The target is a bacterial RelE-family toxin.

Target sequence: MIQSFGDRETERLSAREPVPSLDPRIARVALRKLRQIDAACRLEDLRIPPGNRLELLRVDRAGQYSIRINDQWRICFKWGDAGPEGVEIVDYH

Starting nanobody, numbered sequentially: QVQLVESGGGLVQPGGSLRLSCAASGFTFSNYIMYWVRQPPGKGLEWVSGIARESHFIIYADSVEGRFTIIRDNDKKMVYLQMTSLKTEDTAVYYCAKGADEIDDYEMDYEGQGTQVTVSS

The two are predicted to dock like this:
Amino acid sequence: MIQSFGDRETERLSAREPVPSLDPRIARVALRKLRQIDAACRLEDLRIPPGNRLELLRVDRAGQYSIRINDQWRICFKWGDAGPEGVEIVDYH
Amino acid sequence: QVQLVESGGGLVQPGGSLRLSCAASGFTFSNYIMYWVRQPPGKGLEWVSGIARESHFIIYADSVEGRFTIIRDNDKKMVYLQMTSLKTEDTAVYYCAKGADEIDDYEMDYEGQGTQVTVSS
């Protein structure tokens, strides 16, 4: 279960509220993956589906993980004791 | 030595059903996510379904959701794929796969020969 969000846009999307700044195709995929993050009981669950490309981040976001929305967009988060924290949709140019 | 042995494939008419089996050995089966993937004729591998260690988290590819069911039995070290409402597009060699040990670089290891499923009139 998601414990917190890293920004308001991700929080709004997770609540099924409009986020006009996101391409509707990106938003649809992101919402599906947010539901998967919310349902995960262990970090390793997010290796399903394998296209998530679950990854431990380094440098700017050291200690965080990401799963891919596409080649450009990811969802980043920390995996805390009670579940995912600081969940944020990020443009990964 | 890790081994995954798929079985249960065959020739079936559209709308039919098959149940695939995957027997695992050489690793602690209950510690790993398990997957089904497939390779249609002349195409690359495509992911079909995945199941977490305690069956608590299960996801299907959109093309098979509602028709296929993945099941695991940790005591018998088996994973199954129950396929129903089969379509010609489901014709492929089916493989089970073990989740990889490392998070960063790959998601699954393929160790078996696969089992052929042919859906044809």

All structures and effects on binding described here are computed estimates, and none has been tested by experiment.

## Variant 1: H56Q and F57L

The modelled interface after H56Q and F57L is plausibly far less stable. In the starting design, our first baseline, His56 touches target Cys41 and hydrogen-bonds to Asp45, while binder Phe57 lies against target Gln36, Ala39, Ala40, Asp45 and Ile48. The variant cannot be placed reliably. Leucine may cover this broad patch less well than a flat ring.

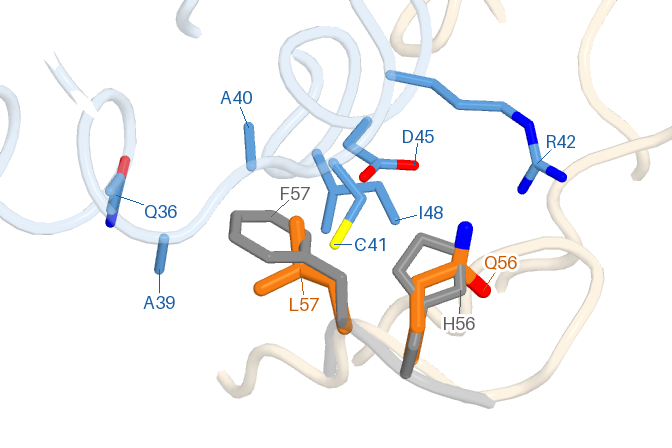
H56Q and F57L on the earlier pose near target Gln36, Cys41, Asp45 and Ile48, with old side chains gray, new ones orange and target residues blue. The close-ups each come from a single predicted structure, whose polar contacts are dashed; a bond that most other predictions lack is treated as absent in the text.

## Variant 2: R53Q and A100E

Predicted affinity after R53Q and A100E is essentially unchanged, and the baseline stays. Binder Arg53 forms a salt bridge with target Glu44 but lies near positively charged Arg42. Glutamine hydrogen-bonds to Glu44 instead, so lost attraction and relieved repulsion may cancel. Binder position 100 still bonds to target Arg47 through its backbone.

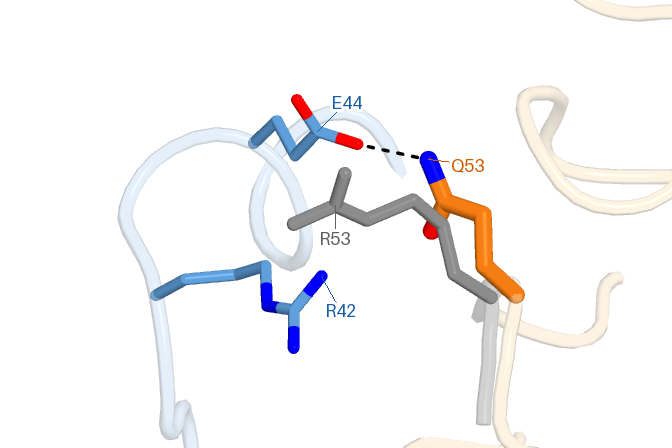
R53Q beside target Arg42 and Glu44.

## Variant 3: A100P and M108L

Per the model, A100P with M108L probably enhances recognition of the target, and both mutations enter the baseline. Binder Pro100 rests against target Arg47, where alanine made a backbone hydrogen bond, and the backbone of binder Ile103 gains a bond to that arginine. Leu108 keeps methionine's contact with target Pro50. Proline may help by stiffening the binding loop.

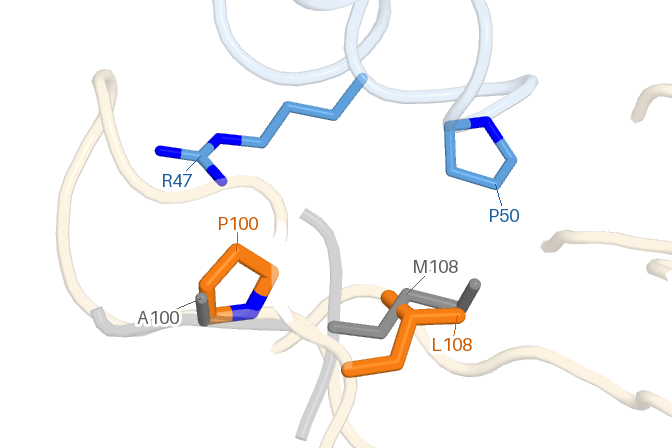
A100P and M108L with target Arg47 and Pro50.

## Variant 4: E54Q and F57R

For the E54Q and F57R variant, predicted binding deteriorates sharply, leaving no dependable bound arrangement. Glutamine cannot reproduce the salt bridge from binder Glu54 to target Arg42, and arginine brings a charge to the largely nonpolar patch that binder Phe57 covered. Either could be responsible.

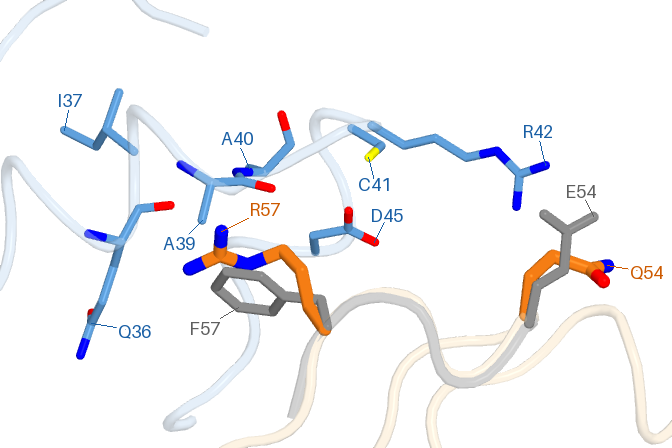
E54Q and F57R on the earlier pose near target Ala39, Ala40, Arg42 and Asp45.

## Variant 5: H56N and D104N

After H56N and D104N, the computed interface is plausibly more stable, and both are carried forward. Binder Asn56 still touches target Cys41 but lacks histidine's hydrogen bond to Asp45. Binder Asn104 keeps aspartate's bond to the backbone of target Leu56 and adds contact with Glu55. A neutral amide may suit that acidic neighbour better than another negative charge.

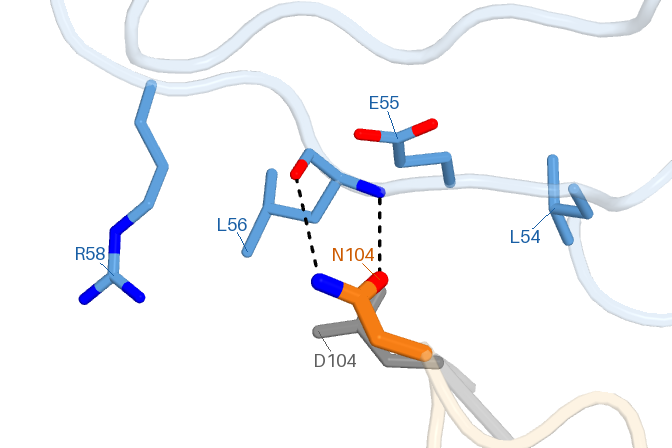
D104N with target Leu54, Glu55, Leu56 and Arg58.

## Variant 6: P100T and N104T

Affinity after P100T and N104T is expected to stay about the same, so neither is kept. Binder Thr100 hydrogen-bonds to target Arg47 through both backbone and side chain. Thr104 loses the bond to target Leu56 but touches Leu54, Glu55 and Tyr65, while binder Ile103 reaches target Leu43 and Glu44. Gains and losses appear to balance.

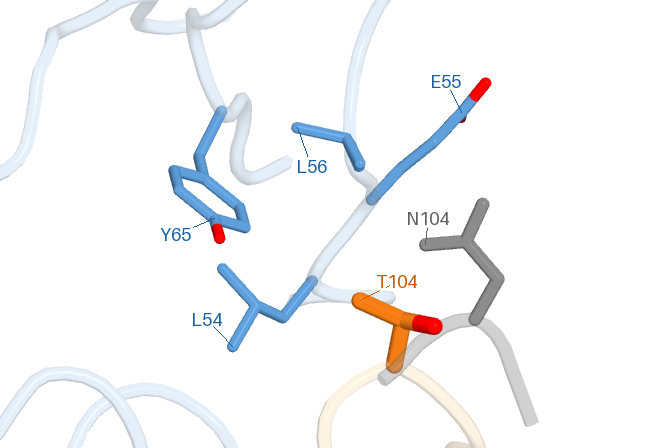
N104T among target Leu54, Glu55, Leu56 and Tyr65.

## Variant 7: Y35W and Y106H

In the model, Y35W with Y106H probably impairs recognition severely, and no convincing complex forms. Binder Tyr35 hydrogen-bonds to the backbone of target Arg47 and fits against Ile48 and Pro50. Tryptophan is bulkier and lacks the hydroxyl, which could spoil that fit. Replacing binder Tyr106 may also disturb its contact with the target's Arg53.

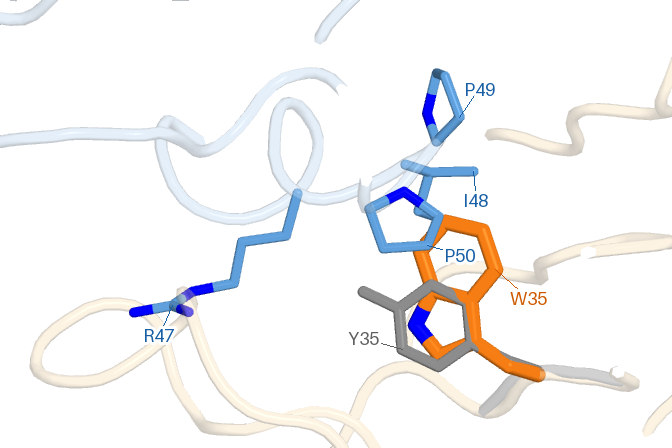
Y35W on the earlier pose near target Arg47, Ile48 and Pro50.

## Variant 8: I103V and D105N

For the I103V and D105N variant, modelled binding probably improves, making it the new baseline. Binder Ile103 touched target Tyr65, whereas the smaller valine meets Glu55. Both mutated positions lose backbone hydrogen bonds to target Arg47, and Asn105 has no persistent partner. These contacts do not explain the gain.

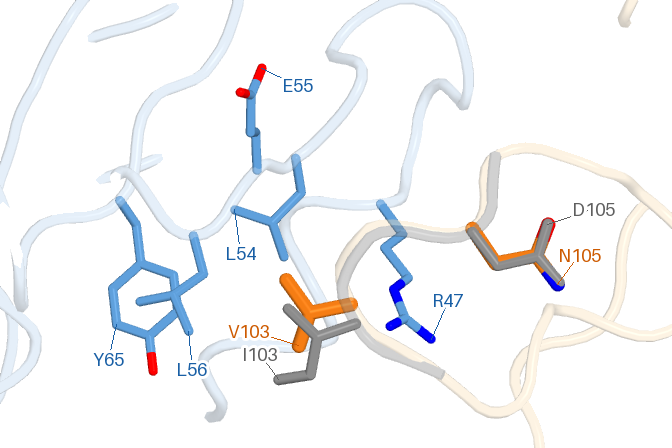
I103V and D105N with target Arg47, Glu55 and Tyr65.

## Variant 9: R53S and N104G

The predicted interface after R53S and N104G is plausibly much less stable. Binder Ser53 hydrogen-bonds to target Arg42 but forfeits the salt bridge to Glu44. Binder Gly104 trades contacts with target Glu55 and Leu56 for a bond between its backbone and that of Leu54. Losing those partners, or loosening the loop with glycine, may explain the drop.

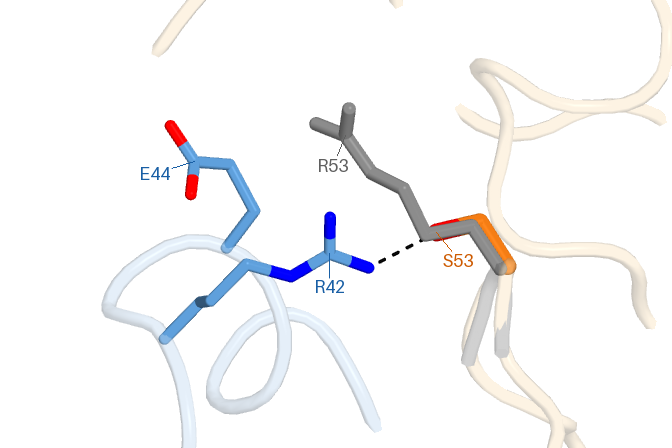
R53S beside target Arg42 and Glu44.

## Variant 10: A52G and V103L

Computed affinity after A52G and V103L is reduced. Binder position 52 only grazes target Asp45 and Ile48, before and after. Leu103 contacts target Leu54 and Tyr65 instead of valine's partner, Glu55. Although that looks like a good hydrophobic match, the longer side chain may fit poorly, or glycine may add unhelpful flexibility.

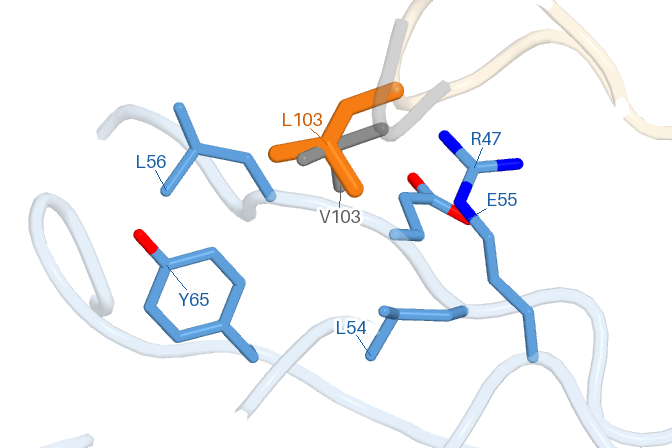
V103L near target Leu54, Glu55 and Tyr65.

## Variant 11: Y35M and A52Y

According to the model, Y35M with A52Y probably impairs recognition. Binder Met35 retains target Ile48 but loses Pro50 and the bond to Arg47. Binder Tyr52 hydrogen-bonds to target Gln36 and the Asp45 backbone, and touches Ala39 and Ala40. The nanobody shifts, perhaps to accommodate this ring, and its Arg53 switches salt-bridge partner from target Glu44 to Asp45. New contacts can thus come at the expense of existing ones.

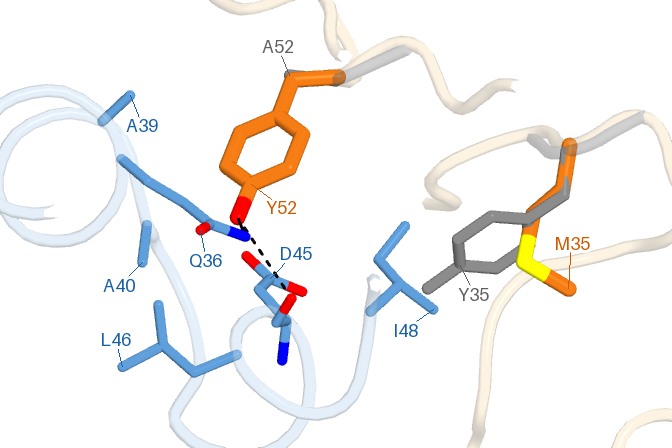
Y35M and A52Y near target Gln36, Asp45 and Ile48, with the old binder laid onto the new pose.

## Variant 12: V103I and N104D

With V103I and N104D, two reversions, predicted binding probably deteriorates. Binder Ile103 touches target Leu54, and binder Asp104 keeps the bond to target Leu56 while adding a salt bridge to Arg58. However, neither contacts target Glu55, and binder Arg53 no longer rests against target Arg42. The added bridge apparently does not compensate.

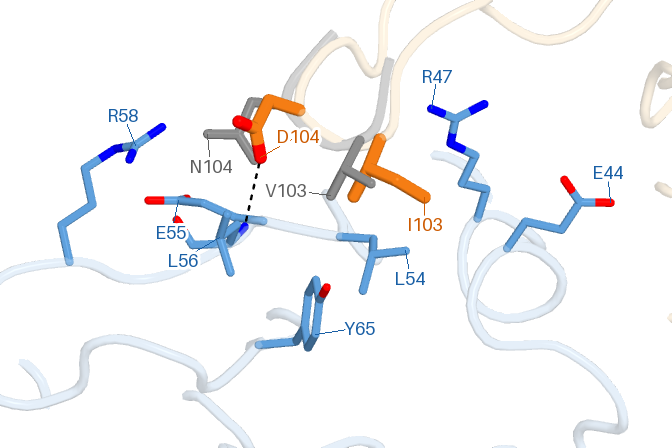
V103I and N104D with target Leu54, Glu55, Leu56 and Arg58.

## Variant 13: A52G and P100S

After A52G and P100S, the modelled interface is plausibly far less stable. Binder position 52 remains marginal. Pro100 in the baseline both leans on target Arg47 and bonds to it through the backbone, whereas serine scarcely reaches it. Binder Asn105 gains a backbone bond to Arg47, but making two loops more flexible may cost more than this returns.

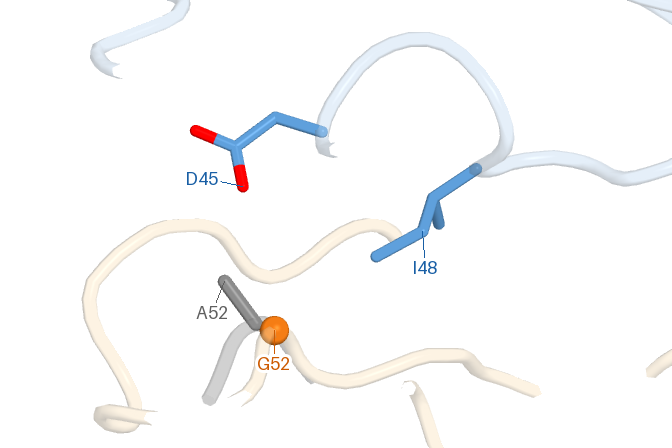
A52G near target Asp45 and Ile48.

## Variant 14: D101S and N104D

Expected affinity after D101S and N104D is reduced. Binder position 101 goes from no lasting contact to brushing target Arg47. Asp104 again gains the bridge to target Arg58 and loses contact with Glu55. Together with variants 5 and 12, this suggests that asparagine suits position 104 better, although no variant isolates the exchange.

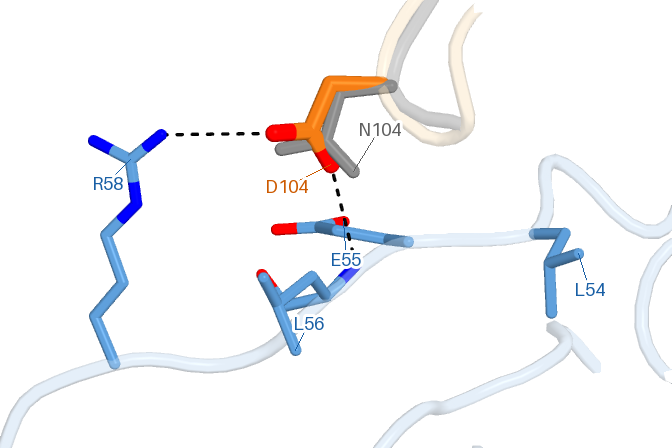
N104D with target Glu55, Leu56 and Arg58.

## Variant 15: G50Y and I59Q

Per the model, G50Y with I59Q probably impairs recognition greatly, and the nanobody finds no reliable placement. Binder Gly50 lies just within reach of target Ile48, so tyrosine may not fit. Glutamine also puts a polar group where binder Ile59 met target Gln36 and Ile48.

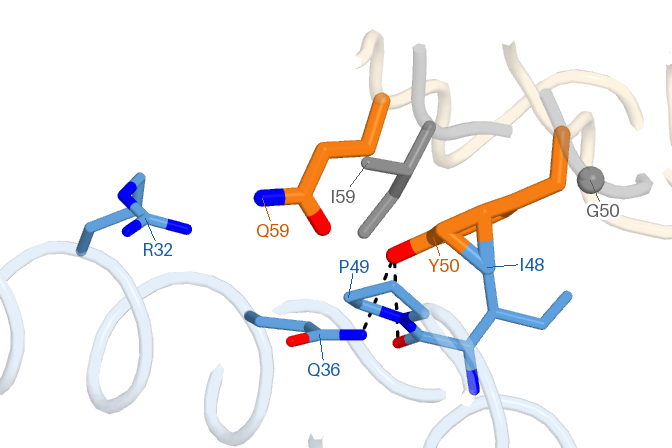
G50Y and I59Q near target Gln36, Ile48 and Pro49.

## Variant 16: I51T and N104Y

For the I51T and N104Y variant, computed binding probably weakens. Binder position 51 hardly contacts target Ile48 in either form. Tyr104 lies against target Leu56 but gives up asparagine's hydrogen bond there and its contact with Glu55. A new backbone bond from binder Val103 to target Arg47 seems insufficient to offset the changes.

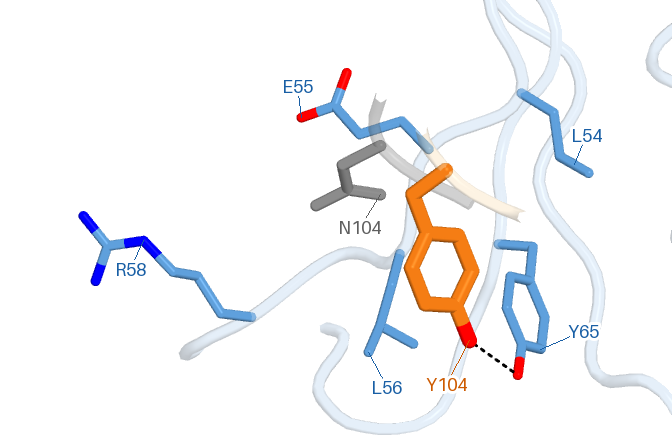
N104Y near target Glu55, Leu56 and Tyr65.

## Variant 17: Y35F and A52K

The predicted interface after Y35F and A52K is plausibly much less stable, with no trustworthy bound structure. Phenylalanine lacks the hydroxyl with which binder Tyr35 bonds to the backbone of target Arg47. Lysine at binder position 52 might pair with target Asp45, but may be too long for the space. The two effects cannot be separated.

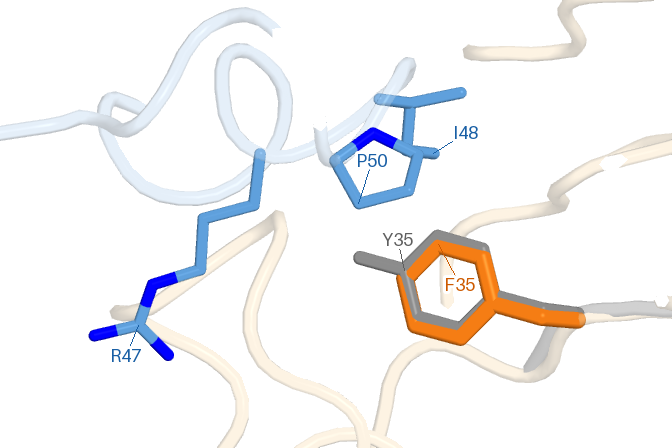
Y35F on the earlier pose beside target Arg47, Ile48 and Pro50.

## Variant 18: R53Y and F57L

Predicted affinity after R53Y and F57L is greatly reduced. Binder Tyr53 touches target Arg42, Glu44 and Asp45 but cannot form a salt bridge. Of phenylalanine's partners, binder Leu57 retains only target Asp45. Binder Ile33, Tyr35 and Glu54 also lose target Glu44, Ile48 and Arg42, respectively. These losses apparently outweigh new backbone bonds from binder Val103 and Asn105 to target Arg47.

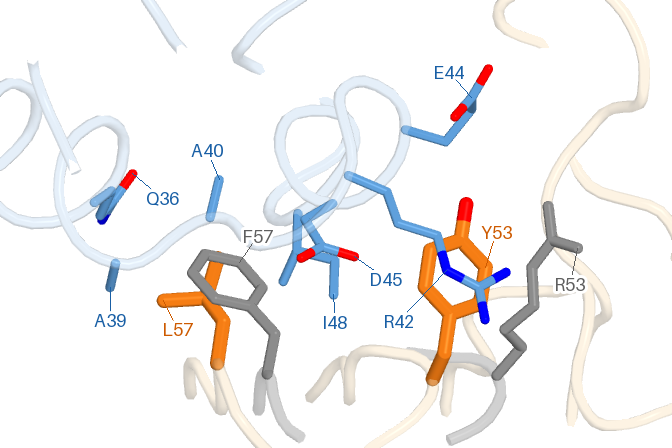
R53Y and F57L with target Gln36, Arg42, Glu44, Asp45 and Ile48.

## What the predictions favor

The best design is variant 8, carrying H56N, A100P, I103V, D104N, D105N and M108L. It is predicted to bind far better than the starting nanobody, with moderate confidence in its modelled interface.

Final sequence: QVQLVESGGGLVQPGGSLRLSCAASGFTFSNYIMYWVRQPPGKGLEWVSGIARESNFIIYADSVEGRFTIIRDNDKKMVYLQMTSLKTEDTAVYYCAKGPDEVNNYELDYEGQGTQVTVSS

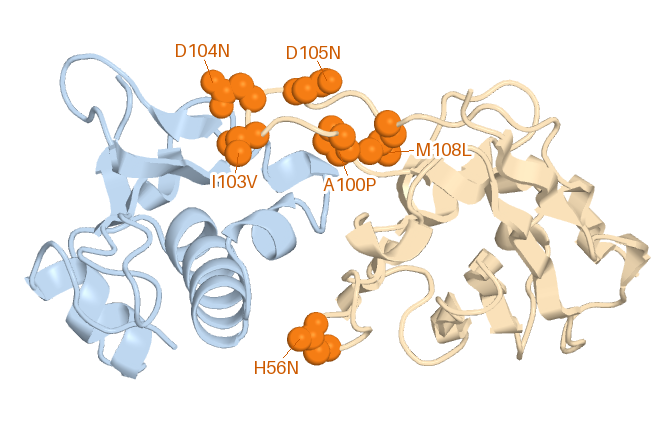
The final complex, with the target pale blue, the binder pale orange and side chains that differ from the start as orange spheres.

Because every variant pairs two mutations, preferences at single positions are inferences. The predictions favor an aromatic and hydrophobic binder surface around target Ile48, Pro49 and Pro50, supplied by Ile33, Tyr35, Trp47, Phe57, Ile59 and Leu108. Within it, Tyr35 offers a hydroxyl to the backbone of target Arg47, and Phe57 spreads its ring over target Gln36, Ala39 and Ala40. Alongside, binder Arg53 and Glu54 complement the charges of target Glu44 and Arg42, although glutamine appears tolerable at position 53.

In the binder's long loop, the predictions favor proline at 100 against target Arg47, compact valine at 103 beside target Glu55, and neutral asparagine at 104 bonding to the backbone of target Leu56. They disfavor replacing binder Tyr35 or Phe57, adding bulk at 50 or 52, placing glycine at 52 or 104, and restoring aspartate at 104, even though it offers a salt bridge.